# Mutating a minibinder against a Bradyrhizobium sensor histidine kinase

Target, a sensor histidine kinase from Bradyrhizobium (possibly a single domain): MSDDVGTVALDQYLVELCREITAASSSADQAWTIAVDADPLVIRTDLAVPLGLIVNELVTNAIQHSQPSSRGGRVQIALKTAPDRFSISVSDEGNGTPLHADTQPSGIGARMIDAFARQIDATITNGRSSAGYSVRVTVPRCADRALRT

Starting binder: MEFEAEVSPDGKALIVRDVDSDEGKRMVIDVSLDGFKIRFINLSPEEREEVLRHFAENPEDGDSLFRMVMYLRSFMRFLASQ

Folding the sequences together gives this model.
């Protein structure tokens, strides 16, 4: 029996979330482009909420901690599915300001990402290069189903 | 003080706790389309003032909480539009 919590098309929500972040982050002096490449995926709402909070914080931090002289940049979000897991990656692999670990905020934002990841059994991996910074959030598909048993 | 946040299962509240305090002590932010309401659970008036002072003195933490609240409202709007 399907649960009563409800479900959401995560791919569709990621597009809307990024549209809102882009609108809030862009100005005449800074133009941010957020590209979304998402596989179709429907998941439980109680999984989608913490996941979206993680993504929202990661993207917003990248934009807010860019170099002061930056004219903006590009962020890419990819949602990929597999039979036993799905992942969301956030990267600034364009010609924008690279994200560095030492520019991330400390405090509740960083702890929130870790706490939400634990809540949904997600694994967060990151990489840094001269071209930019990327973060991947991987969620096992059994986390979406665990609440039913 | 170091705070962490959890979201309620229905996605309508943030539960904010000092990582070093009693698990029963918490600030809860109830979020709706019309706004939000802050409740303090098992905190004395002095402890509530200390929590509020932390966020006043650490604006990065306050900004993160505000973003979480705005995200939850945005998500509620998205669900209502589906």
């Amino acid at each position: 029996m399907s649960d009563d919590v409800g479900t959401v098309a995560l791919d569709q929500y990621l597009v809307e979330l990024c549209r809102e972040i882009t609108a809030a982050s862009s100005s005449a002096d800074q133009a941010w482009t957020i590209a979304v490449d998402a596989d179709p995926l429907v998941i439980r709402t109680d999984l989608a909420v913490p996941l979206g909070l993680i993504v929202n914080e990661l993207v917003t931090n990248a934009i807010q901690h860019s170099q002061p002289s930056s004219r903006g940049g590009r962020v890419q979000i990819a949602l990929k599915t597999a039979p036993d897991r799905f992942s969301i990656s956030v990267s600034d692999e364009g010609n924008g300001t690279p994200l560095h670990a030492d520019t991330q905020p400390s405090g509740i934002g960083a702890r929130m990402i870790d706490a939400f990841a634990r809540q949904i059994d997600a694994t967060i991996t990151n990489g840094r290069s001269s071209a930019g910074y990327s973060v991947r959030v991987t969620v096992p598909r059994c986390a979406d189903r665990a609440l039913r048993t | 003080m170091e705070f962490e946040a959890e979201v309620s299962p229905d996605g309508k509240a943030l539960i904010v706790r000092d990582v070093d305090s009693d698990e029963g002590k918490r600030m809860v932010i109830d979020v709706s389309l019309d706004g939000f309401k802050i409740r303090f659970i098992n905190l004395s008036p002095e402890e509530r003032e200390e929590v509020l002072r932390h966020f006043a003195e650490n604006p990065e933490d306050g900004d993160s909480l505000f973003r979480m609240v705005m995200y939850l409202r945005s998500f509620m709007r998205f669900l209502a539009s589906q």

Nothing here was tested at the bench, so all structures and binding effects are predictions.

## Glu2Ser/Ser64Leu

The modelled interface after Glu2Ser/Ser64Leu was more stable than the starting one. On the binder's second helix, Ser64 had hydrogen-bonded to target Glu57, whereas leucine lay against target Glu57, Ile108 and Met112. In the N-terminal loop, Ser2 only grazed target Arg111, where glutamate had rested. Added nonpolar contact may explain the gain, though neither mutation was tested alone. This variant became the template, the best design so far and the base for further mutations.

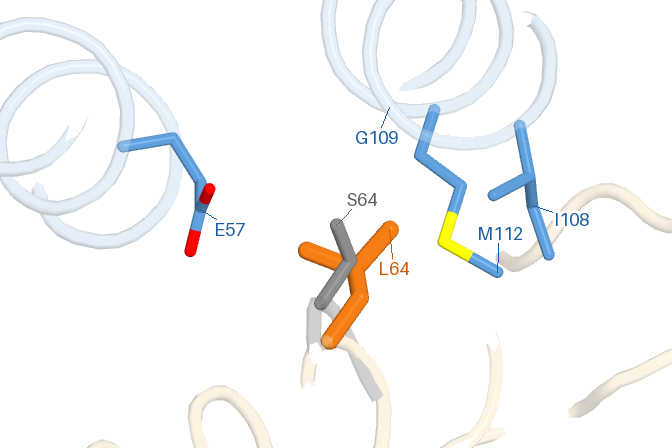
Ser64Leu beside target Glu57, Ile108 and Met112, with the old side chain gray, the new one orange and target residues blue. These views use one predicted model apiece and draw its polar contacts as dashes; the text follows the consensus of the predictions, so the two can differ.

## Leu64Ile/Phe78Tyr

With Leu64Ile/Phe78Tyr, predicted engagement was enhanced. Ile64 traded leucine's partners for target Gly109. Further along the helix, Tyr78 kept target Tyr13 and Glu16 but left Val8 and Gln12. Binder Met68 gained target Glu57, while binder Tyr71 lost a hydrogen bond to the backbone of target Val49. These shifts did not clearly explain the improvement. Both mutations entered the template.

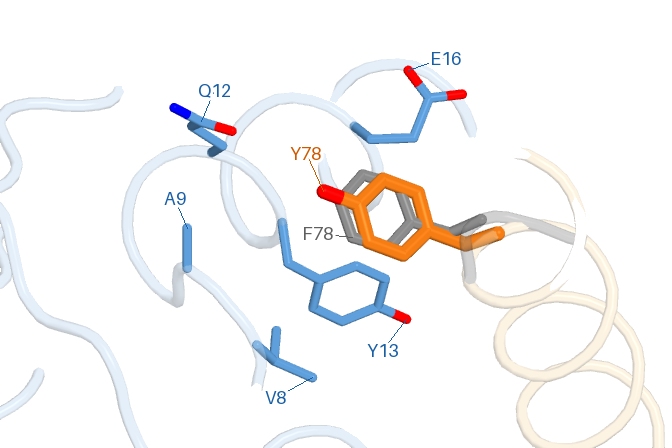
Phe78Tyr with target Val8, Gln12, Tyr13 and Glu16.

## Arg67Tyr/Phe75Gln

The binder carrying Arg67Tyr/Phe75Gln fell far below the template in predicted binding and could not be placed reliably. Arg67 had formed a salt bridge with target Glu57, and Phe75 had covered a largely nonpolar patch around target Tyr13 and Val49. Losing either the charge or the ring could have been responsible. The template stayed.

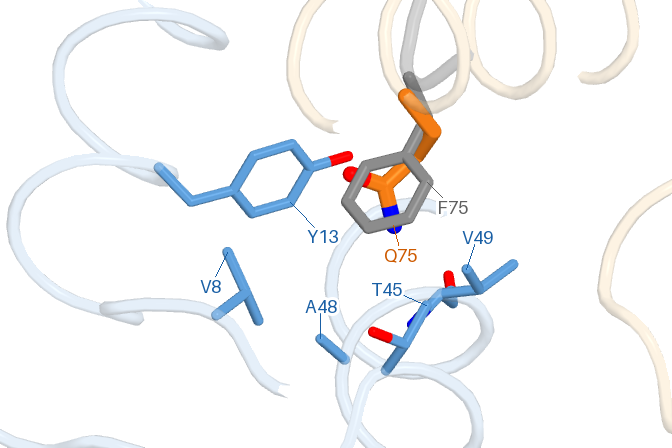
Phe75Gln with target Val8, Tyr13, Thr45, Ala48 and Val49.

## Phe55Ile/Tyr71Phe

There was reason to expect stronger binding from Phe55Ile/Tyr71Phe. Phe71 retained the tyrosine's contacts with target Tyr13, Leu17, Gly52, Leu53 and Asn56. The hydroxyl, apparently left without a partner, may have been a burden in this mostly nonpolar site. On the binder's first helix, Ile55 gave up phenylalanine's contact with target Ile108. Their contributions could not be separated, and both were carried forward.

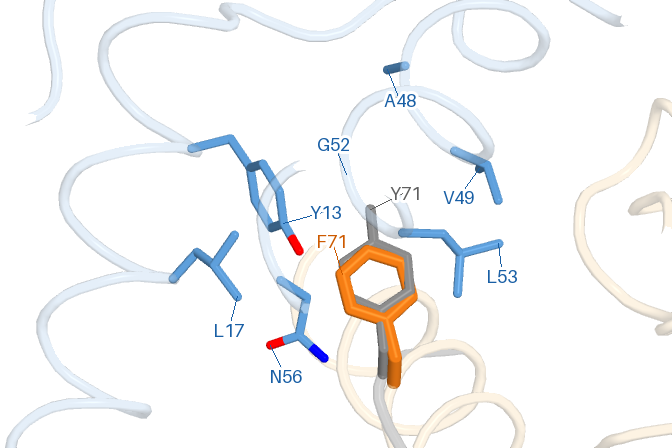
Tyr71Phe among target Tyr13, Leu17, Gly52, Leu53 and Asn56.

## Phe75Met/Tyr78Met

Phe75Met/Tyr78Met came out as probably far looser than the template and was dropped. Met75 kept target Tyr13 and Val49 but lost Thr45, while Met78 still met target Tyr13 and Glu16. With so little change in partners, the flexible chains may simply have fitted less snugly than flat, rigid rings.

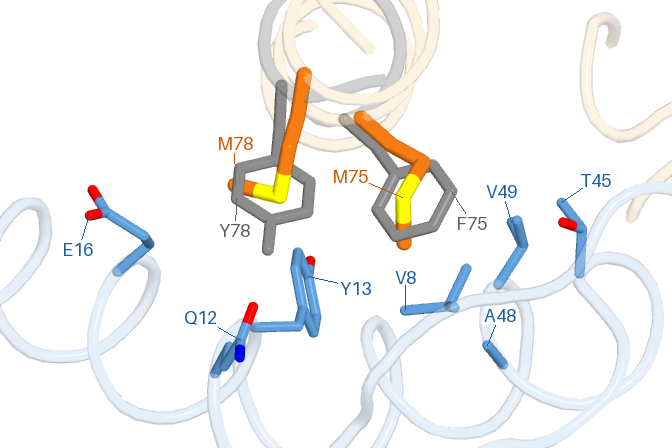
Phe75Met/Tyr78Met near target Tyr13, Glu16, Thr45 and Val49.

## Ser2Val/Glu4Lys

The predicted interface after Ser2Val/Glu4Lys was less stable, so the template stood. Val2 touched target Arg111, as serine by then did. On the binder's first strand, Glu4 had contacted target Ala115 and formed a salt bridge with Arg118. Lysine put a positive charge beside that arginine, making repulsion the likeliest explanation.

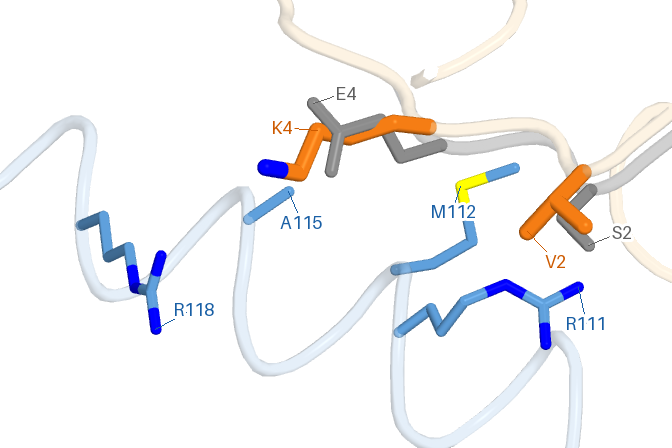
Ser2Val/Glu4Lys near target Arg111, Ala115 and Arg118.

## Phe71Tyr/Phe75Leu

Once the binder took on Phe71Tyr/Phe75Leu, its expected engagement was severely impaired. The restored Tyr71 lost target Tyr13 and Gly52, and Leu75 missed target Thr45. These binder positions lie one helical turn apart, so the pair plausibly loosened one continuous nonpolar surface. Neither was kept.

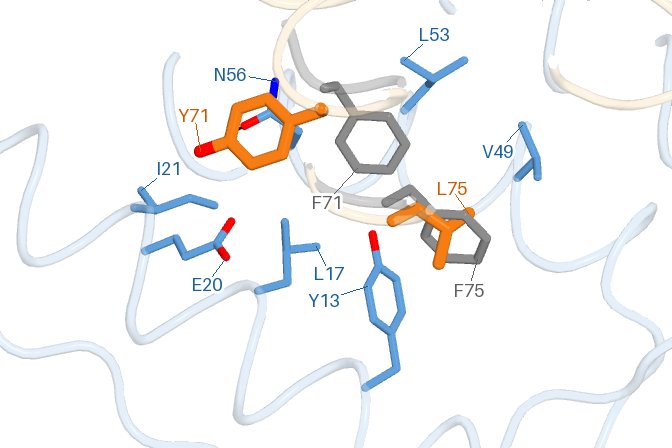
Phe71Tyr/Phe75Leu near target Tyr13, Leu17, Val49, Leu53 and Asn56.

## Ser2Leu/Tyr78Glu

The Ser2Leu/Tyr78Glu variant greatly underperformed the template in predicted binding and was discarded. Leu2 preserved the contact with target Arg111, but Glu78 found no lasting partner. Replacing the ring that had lain against target Tyr13 and Glu16 with a carboxylate probably cost packing and invited repulsion from that glutamate.

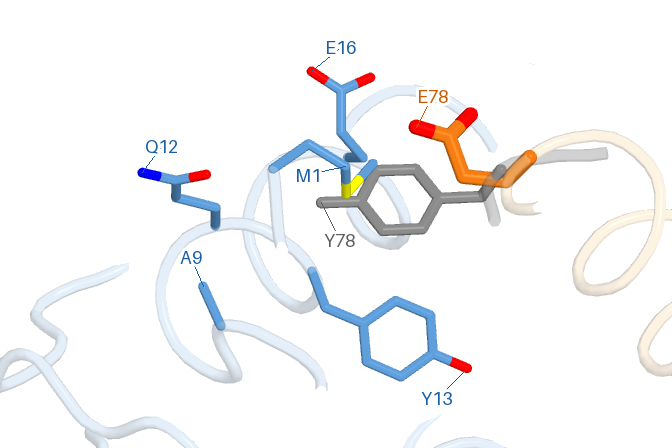
Tyr78Glu near target Gln12, Tyr13 and Glu16.

## Ser74Leu/Phe75Leu

Much weaker binding was expected from Ser74Leu/Phe75Leu, and the template remained. Binder Ser74 had hydrogen-bonded to target Glu20, which leucine could only lean against. Leu75 again failed to reach target Thr45. Both the lost polar partner and the smaller side chain at 75 may have contributed.

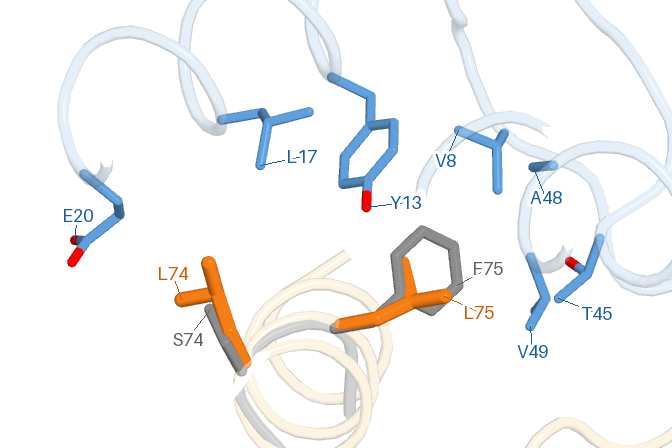
Ser74Leu/Phe75Leu near target Tyr13, Glu20, Thr45 and Val49.

## Ala5Val/Glu60Asp

Ala5Val/Glu60Asp was modelled as looser than the template and set aside. On the binder's first strand, Val5 kept target Phe116 but exchanged Met112 for Ile108, and binder Leu14 lost target Phe116. The shorter Asp60, on the second helix, scarcely reached target Ile108, which glutamate had contacted. The branched valine may have crowded a spot suited to alanine.

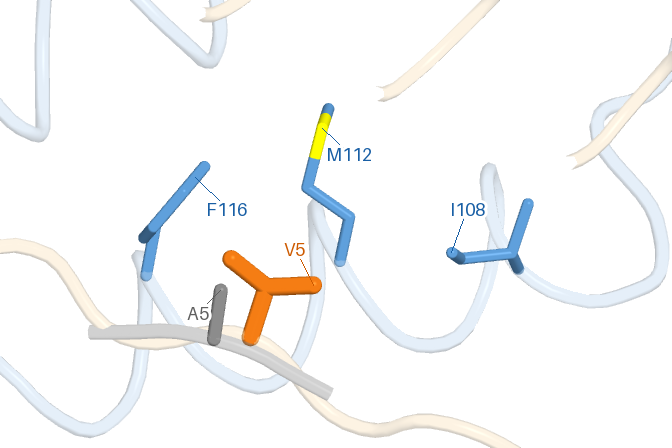
Ala5Val with target Ile108, Met112 and Phe116.

## Glu6Arg/Tyr78Leu

After Glu6Arg/Tyr78Leu, the computed interface was far less stable, and neither mutation was retained. Binder residue 6 only brushed target Phe116 and Gln119 with either charge. Leu78 held target Tyr13 but lost Glu16, pointing to the missing ring as the likelier cause.

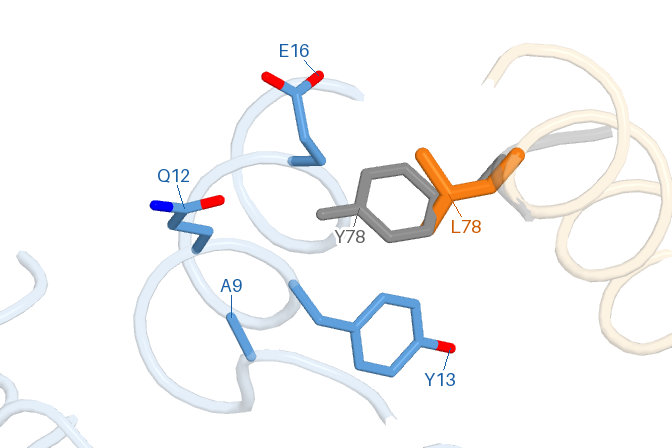
Tyr78Leu near target Gln12, Tyr13 and Glu16.

## Phe3Ile/Met68His

Phe3Ile/Met68His impaired predicted engagement, leaving the template unchanged. Ile3 kept the contact with target Ile108 and the hydrogen bond to target Arg111, which used the binder's backbone. His68 met the same target residues as methionine: Leu53, Glu57, Met112 and Phe116. The contacts explained little, but a polar, rigid ring may have suited this greasy site poorly.

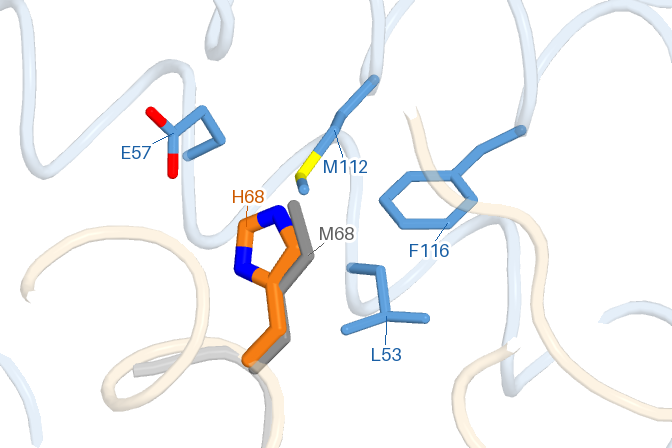
Met68His among target Leu53, Glu57, Met112 and Phe116.

## Gly11Met/Tyr78Phe

The binder with Gly11Met/Tyr78Phe trailed the template by a wide margin in predicted binding and was dropped. Yet Met11, in a loop, gained contact with target Asp46 and Val49, and Phe78 regained target Val8 and Gln12. Meanwhile binder Ser2, Glu4 and Ala5 each lost a contact. Removing the flexible glycine may have disturbed that strand, or the hydroxyl at 78 may have mattered.

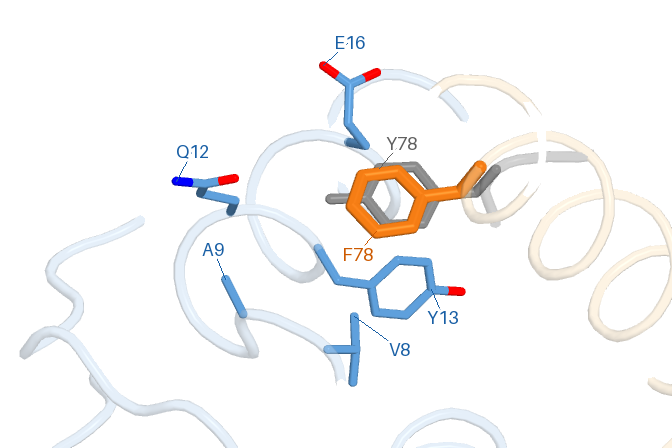
Tyr78Phe with target Val8, Gln12, Tyr13 and Glu16.

## Leu72Phe/Ser74Ile

There was reason to expect far weaker binding with Leu72Phe/Ser74Ile, so the template stayed. Phe72 settled against target Val49 and Leu53, which leucine had hardly reached, but binder Val7 lost target Leu53. Ile74 touched target Glu20 without hydrogen bonding. As with leucine at 74, a nonpolar group beside that carboxylate was probably a poor trade.

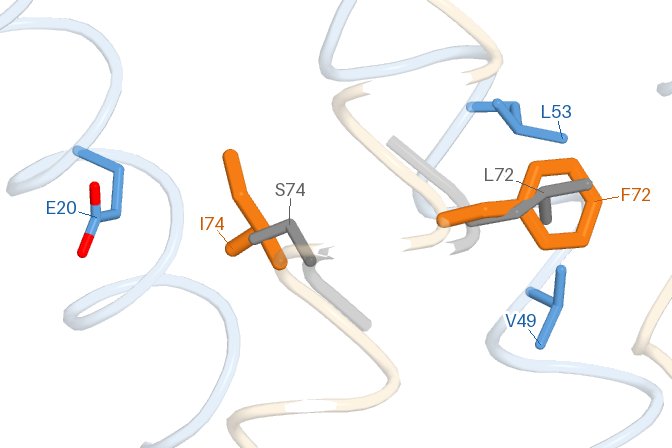
Leu72Phe/Ser74Ile near target Glu20, Val49 and Leu53.

## Glu60Ile/Asp61Tyr

Glu60Ile/Asp61Tyr was predicted to be much looser than the template and was not kept. Both acidic binder residues had lain against target Ile108. The variant had no dependable placement, so the cause stayed unclear, though the bulkier replacements may not have fitted.

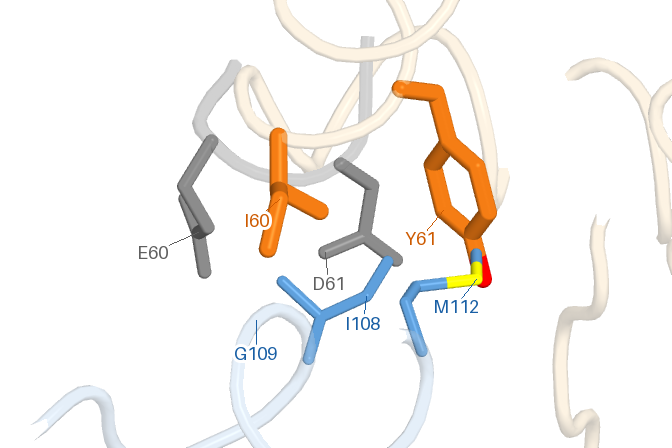
Glu60Ile/Asp61Tyr, laid onto the template's pose, near target Ile108, Gly109 and Met112.

## Phe71Arg/Tyr78Leu

The modelled interface after Phe71Arg/Tyr78Leu was much less stable, and the template held. Arg71 gained a salt bridge with target Glu20 and a hydrogen bond to Asn56, but lost target Tyr13 and Gly52. Leu78 again lost target Glu16. The new polar bonds apparently could not make up for losing two rings.

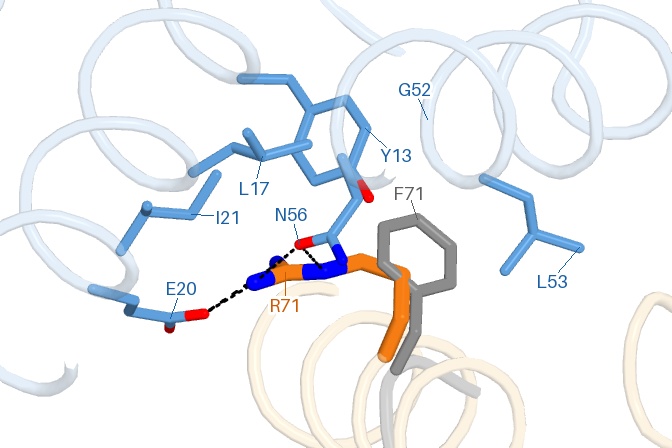
Phe71Arg near target Tyr13, Leu17, Glu20, Leu53 and Asn56.

## Glu6Gln/Leu65Glu

With Glu6Gln/Leu65Glu, predicted engagement was greatly impaired, and both were discarded. Before and after, binder residue 6 only skimmed target Phe116 and Gln119, and residue 65 target Met112. However, binder Ser2 and Phe3 lost their hold on target Arg111, and Phe3 also left target Ile108. A charge replacing Leu65 may have upset the binder's own packing and shifted its N-terminus.

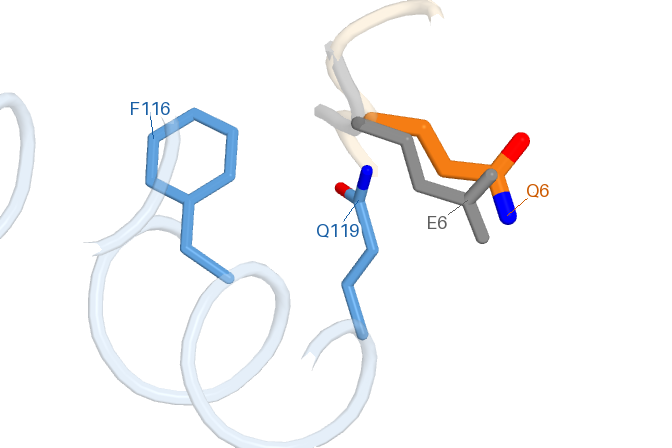
Glu6Gln near target Phe116 and Gln119.

## What this target wants from a binder

The best design carried Glu2Ser/Phe55Ile/Ser64Ile/Tyr71Phe/Phe78Tyr. It was predicted to bind far better than the start, with a confidently modelled interface.

Final binder: MSFEAEVSPDGKALIVRDVDSDEGKRMVIDVSLDGFKIRFINLSPEEREEVLRHIAENPEDGDILFRMVMFLRSFMRYLASQ

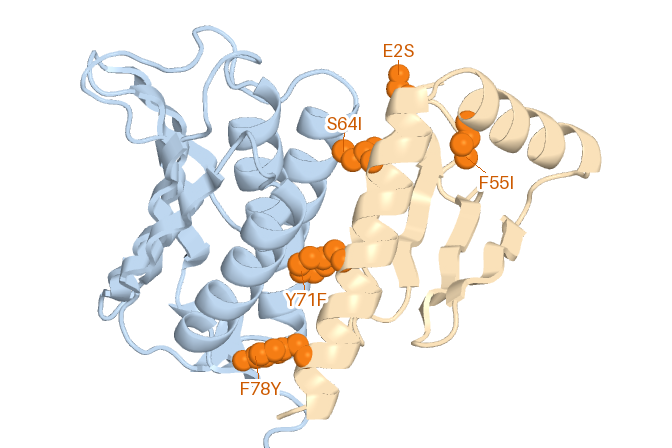
The final complex, with the target pale blue, the binder pale orange and side chains differing from the start as orange spheres.

Since mutations came in pairs, single-position preferences remain inferences. The predictions favor an aromatic face on the binder's second helix: Phe71 against target Leu17, Gly52 and Leu53, Phe75 against target Thr45 and Val49, and Tyr78 against target Glu16, with all three touching target Tyr13. They also favor nonpolar Met68 and Ile64 toward the target's Ile108, Met112 and Phe116 patch, with a small Ala5 on the strand and Glu60 and Asp61 left in place.

Around that core, the models favor matched polar partners: binder Glu4 with target Arg118, binder Arg67 with target Glu57, and binder Ser74 with target Glu20. Backbone hydrogen bonds from binder Phe3 and Val7 to target Arg111 and Gln119 tie down the first strand.

The predictions argue against removing the rings, placing like charges together, putting nonpolar residues at binder position 74, or putting polar ones at 65 and 68. Extra contacts alone, as at binder positions 11 and 72, were no guarantee of better predicted binding.